# Mutating an antibody Fv against a heavy metal transport/detoxification protein

The target is a heavy metal transport/detoxification protein from Propionibacteriaceae: MKSKYVVTGMTCGHCVNHVTEEVSALPGVRKVKVKLDDGSMAITSAEPIDFDAIKAAVTEAGEDYQVQPA

The starting Fv, with heavy chain (HC) and light chain (LC) each numbered sequentially: VH: EVQLQESGTELVKPGASVKISCKASGYIFRNLRLHWVKQRPEQGLEWIGYIFAFYGQAKYNEKFKVKATLTADQSSSTAYMQLNSLTSEDSAVYFCKRRRRGDSPYDYWGQGTTLTVSS VL: DIELTQSPSSLSASLGGKVTITCKASQDINDNLGWYQHKPGKGPRLLIHYASSLVPGIPSRFRGSGSGRDYSFSISNLEGGDIATYYCLQQSLLQTFGGGTKLEIK

This is the structural model for those sequences.
């Protein structure tokens, strides 16, 4: 399944890489695509990923980052 | 403010096990991975692994996969490292650390736990 | 896993001089490299993050550079307080330290 989110607060060239790394490491995640220009994030997984876990991963990538379902 | 408080110095015999603790405060403990580092004067710094308390998920440096077991207790905001089958090679200072987040320049380290394994 | 080869393993230099330490990664690490100072009895202190960005409060005589697999760290105008062991660290989720460089000042 493919789930969509918006990540805000990414202001640097490394931000996409940090978010991608942290979210990809969550159990059950198969693929992550993050775009800097609009903050869109798409997650491919067999089962829904707990949104609190997604928030934790995005927060690990940057303390000022926030994530919402799209 | 972020603080990591480790358990005190341990003196143990070869073959025993020990459990070192790291109590975290100043951030949401389950949301961030906590890392462990081994420091020996002649061998330098080695990354042991991390614990992600959200899932109880641990990841290890291959060298430590049998030696160490990483766990966490969310209710007390405390991470634990158990070291098994102790030898003199395990004598070291062990740090817990929270790595820096994103573009932040700050990481945070515990004060270190000195483990001495002697017969 | 990613390996870091840090060179040299030890250095001896004079007060006011300059030293350079290198760190070579086994693969491209996209500038995700930090430089740490470690003194006996203290925890490691981060000096440089993202290969070249100075941590606030660290003197500008500490400098990092490089990209891809090849990174350098230098200390200019050496002071007695710079006697320490220095480490590079790649900071993905699965972290790797370099072997360290012990600096002595004569």
């Amino acid at each position: 399944m493919k789930s969509k989110y918006v990540v805000t607060g990414m202001t640097c060239g490394h931000c996409v890489n940090h978010v991608t790394e942290e979210v990809s490491a969550l159990p059950g995640v198969r693929k992550v695509k993050v775009k800097l220009d609009d903050g869109s994030m798409a997650i491919t997984s067999a089962e829904p990923i707990d949104f609190d876990a997604i928030k934790a991963a995005v927060t690990e990538a940057g303390e000022d980052y926030q994530v919402q379902p799209a | 403010e972020v603080q990591l408080q480790e358990s005190g110095t341990e003196l143990v015999k070869p073959g025993a096990s020990v459990k070192i603790s790291c109590k975290a405060s100043g951030y949401i403990f389950r949301n961030l991975r906590l890392h462990w580092v081994k420091q020996r004067p002649e061998q330098g710094l080695e990354w042991i692994g991390y614990i992600f308390a959200f899932y109880g998920q641990a990841k290890y440096n291959e060298k430590f996969k049998v030696k160490a077991t990483l766990t966490a207790d969310q209710s007390s905001s405390t991470a634990y490292m158990q070291l098994n089958s102790l030898t003199s090679e395990d004598s070291a200072v062990y740090f817990c650390k929270r790595r820096r987040r994103g573009d932040s320049p700050y990481d945070y380290w515990g004060q270190g736990t000195t483990l001495t394994v002697s017969s | 896993d990613i390996e870091l080869t840090q060179s040299p393993s030890s250095l001896s230099a004079s007060l006011g001089g300059k030293v350079t330490i290198t760190c070579k990664a086994s693969q491209d690490i996209n500038d995700n490299l930090g430089w740490y100072q470690h003194k006996p009895g203290k925890g490691p202190r981060l000096l440089i993050h993202y290969a070249s960005s100075l941590v606030p409060g660290i003197p500008s005589r500490f400098r990092g550079s490089g990209s891809g697999r090849d990174y350098s760290f230098s200390i200019s105008n050496l002071e007695g307080g710079d006697i320490a062991t220095y480490y590079c660290l790649q900071q993905s989720l699965l972290q790797t330290f370099g072997g360290g460089t012990k600096l002595e000042i004569k």

All structures and binding effects here are computed, and none has been measured.

## HC Y55D

HC Y55D, in CDR-H2, is predicted to impair binding severely. In the parent sequence, the tyrosine ring rests against target Pro27 and Ala53, while the mutant cannot be placed reliably on the target. A short, charged aspartate is probably a poor substitute for a broad ring on this nonpolar patch.

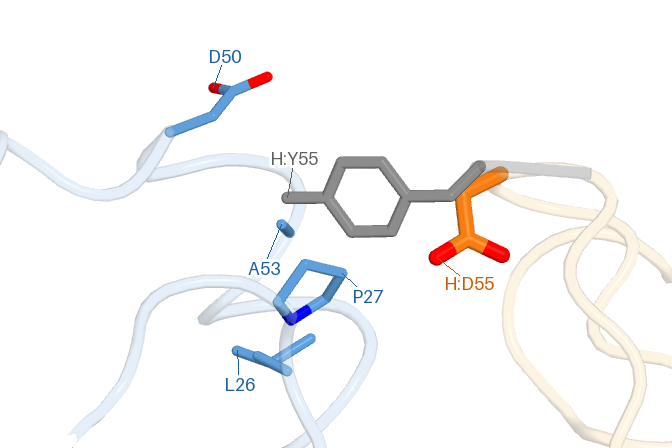
HC Y55D near target Leu26, Pro27, Asp50 and Ala53, with the old side chain gray, the new one orange and target residues blue. Throughout, dashed lines are the polar contacts of just the one model drawn; the text follows the consensus of the predictions, so the two can differ.

## LC Y50Q

LC Y50Q is predicted to be tolerated, with no clear gain. This CDR-L2 tyrosine lies against target His14 and His18 and hydrogen bonds to the latter, whereas glutamine only grazes them. Elsewhere, LC Leu93 picks up target Ala25 and HC Arg101 loses its packing against target Thr59. The ring seems dispensable, but the parent sequence stays.

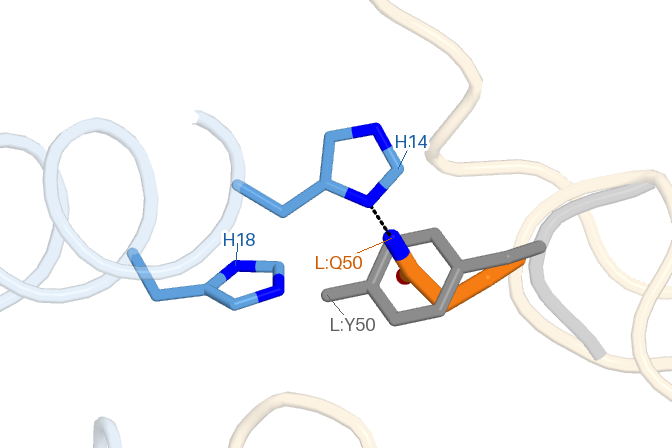
LC Y50Q beside target His14 and His18.

## LC S92V

With LC S92V, the Fv is expected to be a weaker binder. Ser92, in CDR-L3, only brushes target Glu21, and the valine mutant has no dependable binding pose. So light a contact does not explain the loss, though a branched side chain might disturb the loop.

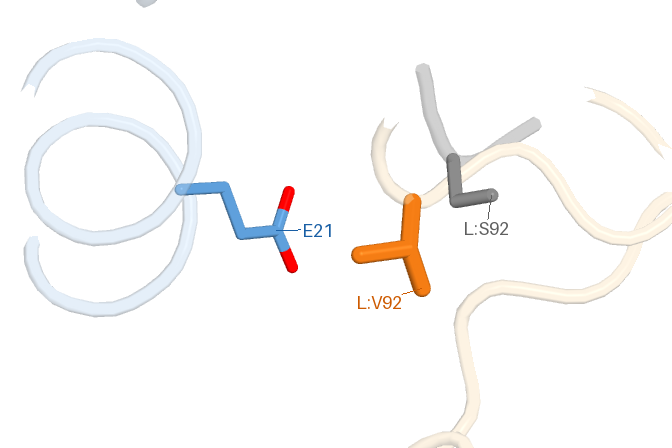
LC S92V beside target Glu21.

## LC N30D

LC N30D leaves predicted binding about level. The CDR-L1 asparagine skims target His14 and Asn17, and aspartate forms a hydrogen bond to Asn17. At the rim of an interface, such a bond may do little more than replace one with water. The mutation is not kept.

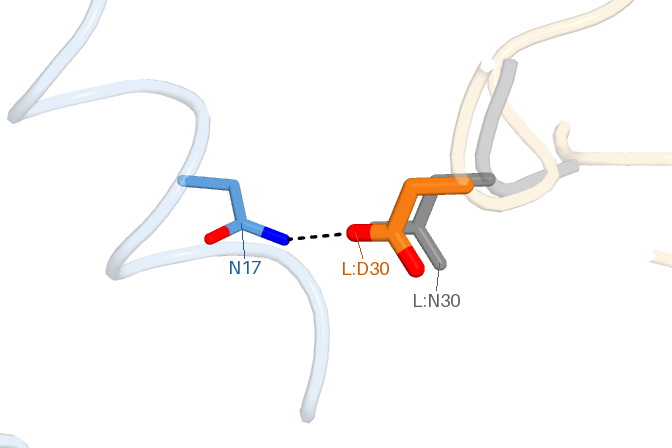
LC N30D beside target Asn17.

## LC L93E

LC L93E is predicted to be highly damaging. Leu93, in CDR-L3, leans on target Glu21 and hydrogen bonds to it through the backbone. With glutamate, the complex becomes uncertain. Losing leucine's nonpolar fit may be to blame, compounded by a new negative charge near target Glu21 and Glu22.

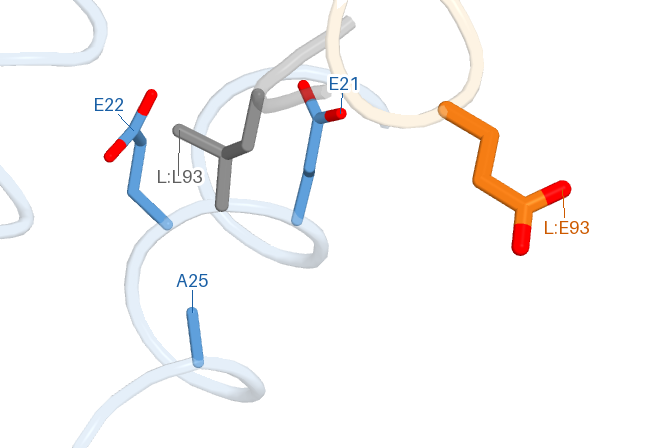
LC L93E laid onto the parent's pose, with target Glu21, Glu22 and Ala25.

## HC R101E

HC R101E comes out far behind in the prediction. The CDR-H3 arginine lies along target Thr59 and Glu63, hydrogen bonding to the backbone of the first and forming a salt bridge with the second. The mutant finds no convincing pose. Glutamate cannot donate that hydrogen bond, and this acidic surface probably repels it.

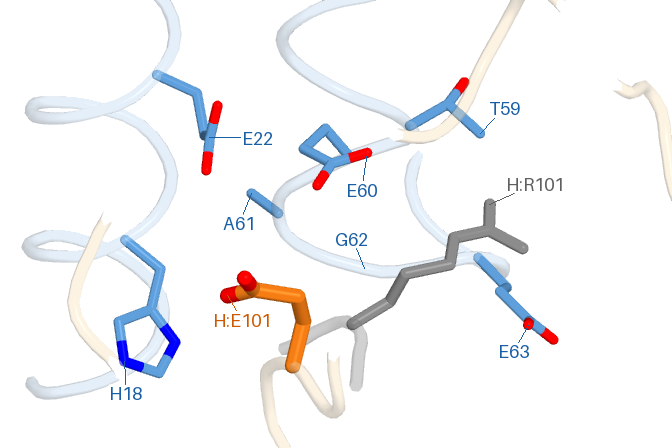
HC R101E with target His18, Glu22 and the stretch from Thr59 to Glu63.

## HC F54Y/LC L93F

Together, HC F54Y/LC L93F are predicted to weaken binding sharply. In the parent sequence, HC Phe54 of CDR-H2 covers target Asp52, Ala53 and Ala56, and LC Leu93 meets target Glu21. The mutant's placement is too uncertain to assign new contacts. Either the added hydroxyl or the bulkier LC residue could be responsible.

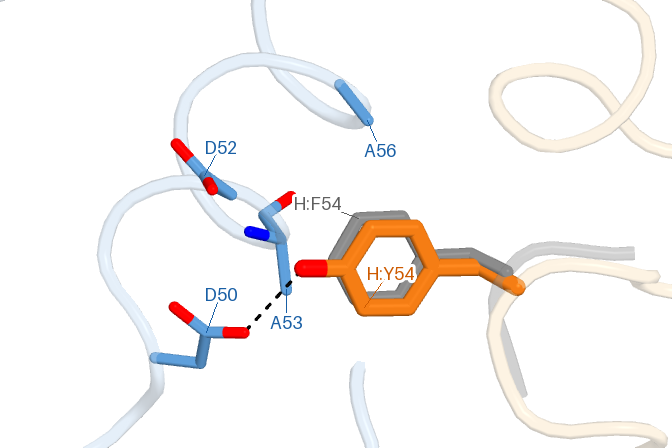
HC F54Y near target Asp50, Asp52, Ala53 and Ala56.

## LC L93H

LC L93H is expected to make a much weaker binder. Leucine's contact with target Glu21 gives way to a complex with no well-defined pose. Histidine carries no negative charge, so repulsion cannot be the whole story at this position. Leucine's shape and nonpolar character probably matter in themselves.

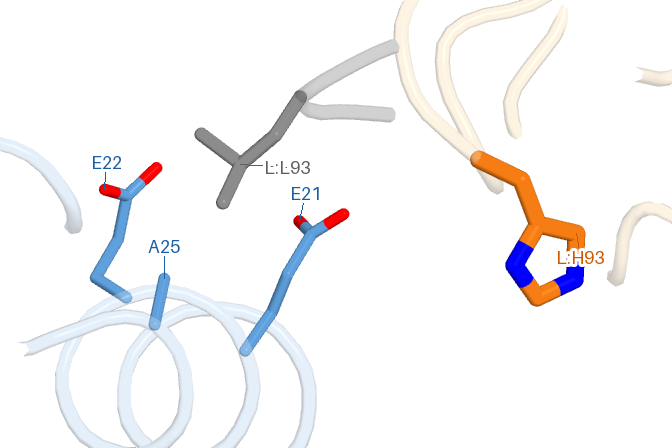
LC L93H laid onto the parent's pose, with target Glu21, Glu22 and Ala25.

## HC Y55F/LC S92D

The prediction puts HC Y55F/LC S92D far behind the parent sequence, and gives no trustworthy pose. HC Phe55 retains the ring that met target Pro27 and Ala53 but lacks the hydroxyl, while LC Asp92 brings an acid to a position near target Glu21. Repulsion is plausible, but the pairing leaves the cause open.

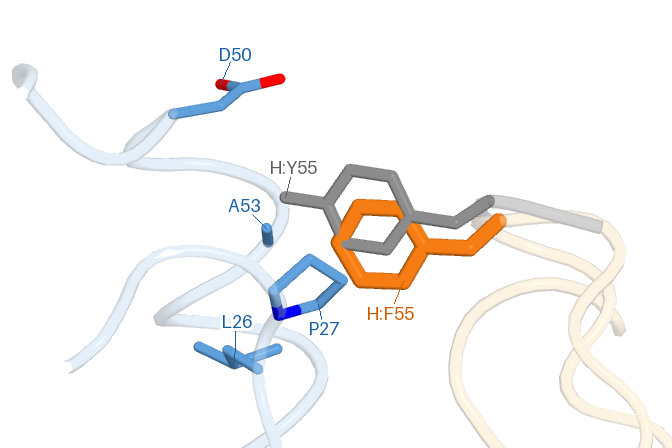
HC Y55F near target Leu26, Pro27, Asp50 and Ala53.

## HC N31R

HC N31R is predicted to impair binding. Asn31, in CDR-H1, sits against target Ala56 on a helix, and the arginine mutant does not settle into a reliable pose. The long side chain may simply not fit. Even against an acidic target, extra positive charge appears to be no automatic benefit.

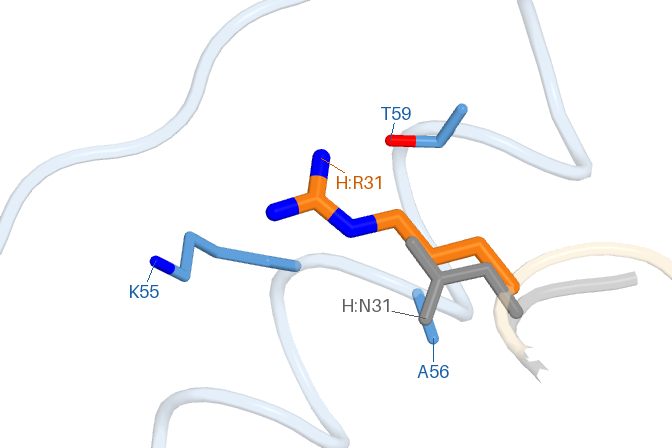
HC N31R near target Lys55, Ala56 and Thr59.

## LC D31N

LC D31N comes out behind in the prediction. This CDR-L1 aspartate makes only glancing contact with target His14, yet with asparagine the Fv's position becomes doubtful. The contacts offer no clear explanation.

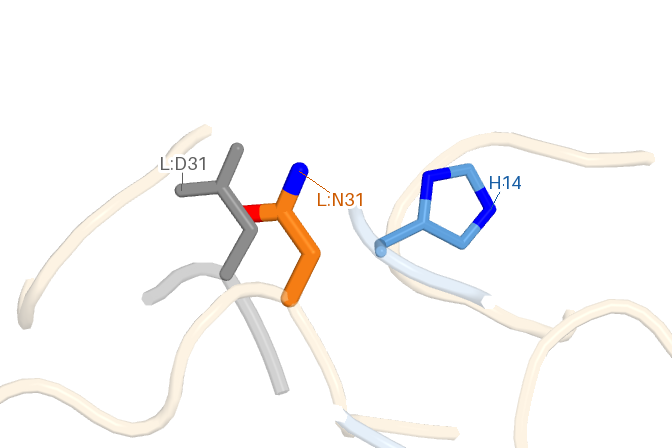
LC D31N beside target His14.

## HC N31S/LC L94V

HC N31S/LC L94V is predicted to strengthen binding greatly. HC Ser31 keeps the contact with target Ala56 and adds Thr59, while LC position 94, in CDR-L3, has no lasting target contact as either leucine or valine.

The surroundings shift too. HC Phe52 reaches target Ala56, HC Arg98 forms a salt bridge with target Glu60, and HC Arg101 hydrogen bonds to the Glu60 backbone. In exchange, HC Leu32 leaves Glu60, HC Arg101 stops packing against Thr59, and LC Tyr50 loses its hydrogen bond to target His18.

A smaller residue at HC 31 may let the helix seat better, but neither mutation is tested alone. Both carry forward into the new parent sequence.

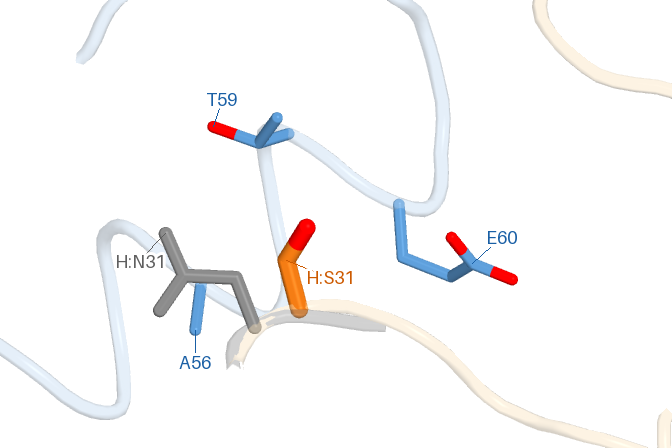
HC N31S near target Ala56, Thr59 and Glu60.

## LC Y50F

LC Y50F makes little difference to predicted binding. Phenylalanine rests against target His14 just as tyrosine does, and the hydroxyl's bond to target His18 is already absent in this parent. Like the glutamine mutant, this suggests a forgiving position. Tyrosine stays.

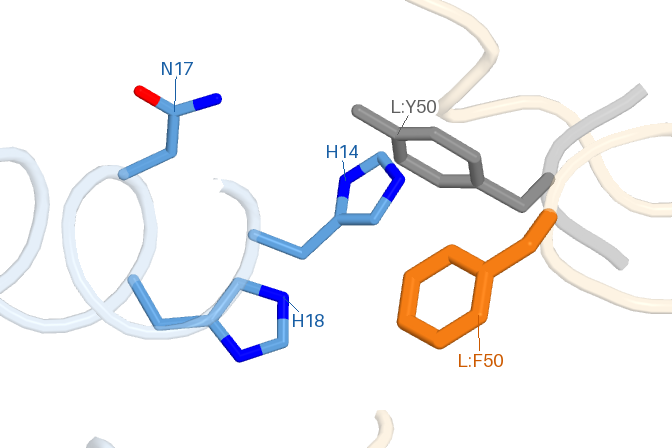
LC Y50F near target His14, Asn17 and His18.

## HC R33K/LC L93G

HC R33K/LC L93G is predicted to be very damaging. In CDR-H1, lysine preserves arginine's salt bridge to target Glu22, along with its packing and backbone hydrogen bond at Glu60, but no longer lies snugly against Glu22. LC Gly93 makes a backbone hydrogen bond to target Glu21 but gives up leucine's packing against Glu21 and Glu22.

CDR-H2 also loosens: HC Phe52, Tyr55 and Gln57 lose target Leu26, Ala53 and Pro27, respectively. New bonds from HC Arg98 to target Glu63 and LC Tyr50 to target His18 do not compensate. Lost packing is a likely cause, though the blame cannot be divided between the mutations.

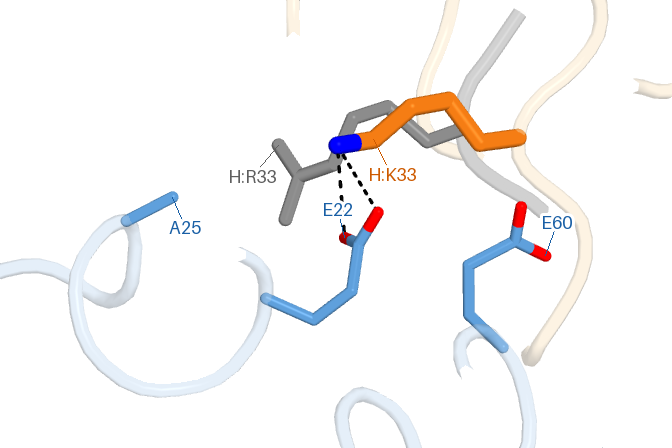
HC R33K near target Glu22, Ala25 and Glu60.

## LC N30H

LC N30H is predicted to be neutral. Asparagine just reaches target Asn17, histidine makes no persistent contact, and LC Tyr50 regains its hydrogen bond to target His18. As with aspartate, the position seems to contribute little, and the parent sequence stands.

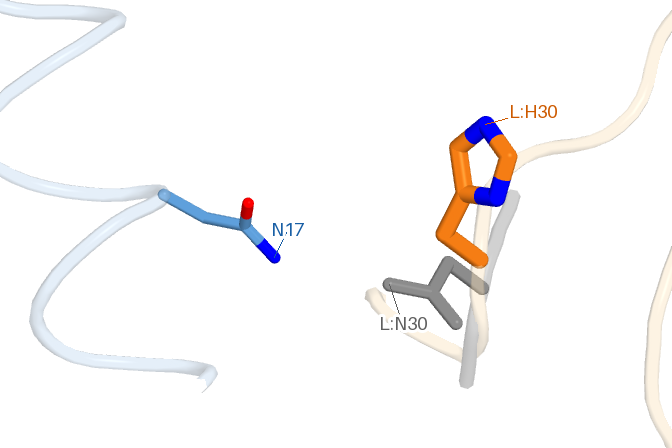
LC N30H beside target Asn17.

## HC F54L

HC F54L is predicted to weaken binding. Phenylalanine spans target Asp52, Ala53 and Ala56, whereas leucine holds on to Ala53 alone. Being hydrophobic is apparently not enough here, and a flat ring probably covers this stretch of helix better.

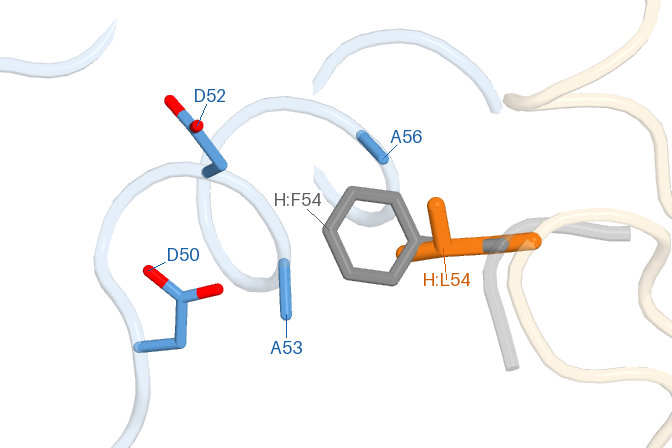
HC F54L near target Asp50, Asp52, Ala53 and Ala56.

## HC R100P

HC R100P is predicted to improve binding. Arginine and proline alike make only faint contact with target His18. The new contacts arise in CDR-H1, where HC Tyr27 settles against target Thr59 and hydrogen bonds to the backbones of Thr59 and Glu60. Proline restricts backbone motion, so it may act indirectly by holding CDR-H3 in a favorable shape. This mutant becomes the parent sequence.

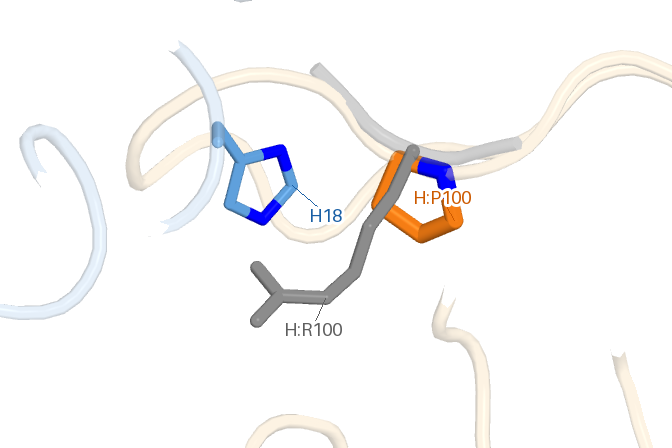
HC R100P beside target His18.

## HC R33G

With HC R33G, the Fv is expected to be a far weaker binder. Glycine keeps the backbone hydrogen bond to target Glu60 but loses the salt bridge to Glu22 and the packing against both glutamates. HC Tyr27 also loses its recently gained contacts with target Thr59 and Glu60.

Neighbors partly fill in: HC Ser31 hydrogen bonds to Glu60, HC Phe52 leans on it, and HC Tyr50 hydrogen bonds to Glu22. These appear to be poor replacements for a long, positive side chain between the acids, and arginine is retained.

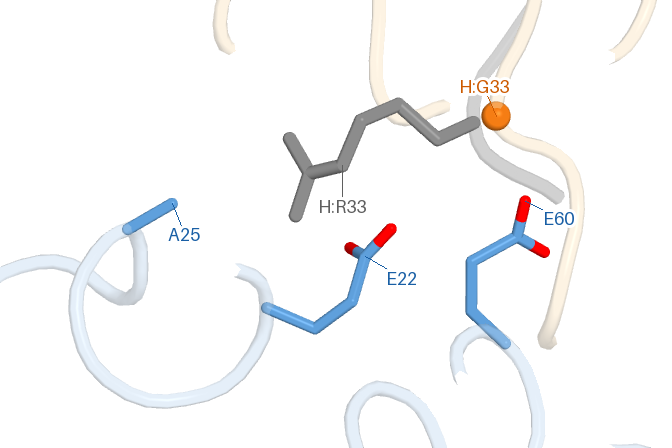
HC R33G near target Glu22, Ala25 and Glu60.

## What this target wants from a binder

The best design carries HC N31S/HC R100P/LC L94V and is predicted to bind far better than the start, with a confidently modelled interface.

Its sequence is: VH: EVQLQESGTELVKPGASVKISCKASGYIFRSLRLHWVKQRPEQGLEWIGYIFAFYGQAKYNEKFKVKATLTADQSSSTAYMQLNSLTSEDSAVYFCKRRPRGDSPYDYWGQGTTLTVSS VL: DIELTQSPSSLSASLGGKVTITCKASQDINDNLGWYQHKPGKGPRLLIHYASSLVPGIPSRFRGSGSGRDYSFSISNLEGGDIATYYCLQQSLVQTFGGGTKLEIK

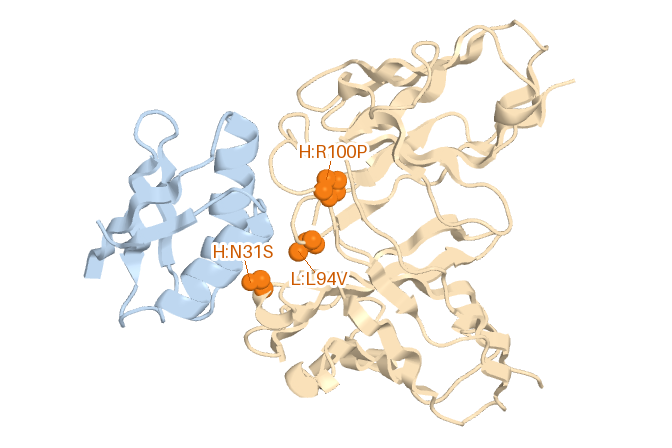
The final complex, with the target pale blue, the binder pale orange and side chains that differ from the start as orange spheres.

The predictions favor arginines placed against the target's acidic surface. HC Arg33 and Arg99 pair with target Glu22, Arg99 also with Glu21, and HC Arg98 with Glu60. HC Arg101 follows the target from Thr59 to Glu63, where HC Tyr27 and Gly102 add hydrogen bonds to the backbone. Of these positions only HC 33 and 101 are tested, and removing or reversing their charge is heavily penalized.

Beside this charged region, the predictions favor aromatic rings at HC 54 and 55, which join HC Phe52 in covering target Leu26, Pro27, Ala53 and Ala56. LC 93 does best as leucine, against target Glu21 and Glu22. A small serine at HC 31, tested only with LC Val94, and a proline at HC 100 complete the preferred design.

The changes to avoid, by prediction, are acids at HC 55, HC 101 or LC 93, arginine at HC 31, and a smaller aliphatic side chain at HC 54. LC Asp31 and Ser92 are best left alone despite their light contacts. LC 30 and 50, near target His14, Asn17 and His18, accept the substitutions tried but show no predicted gain from them.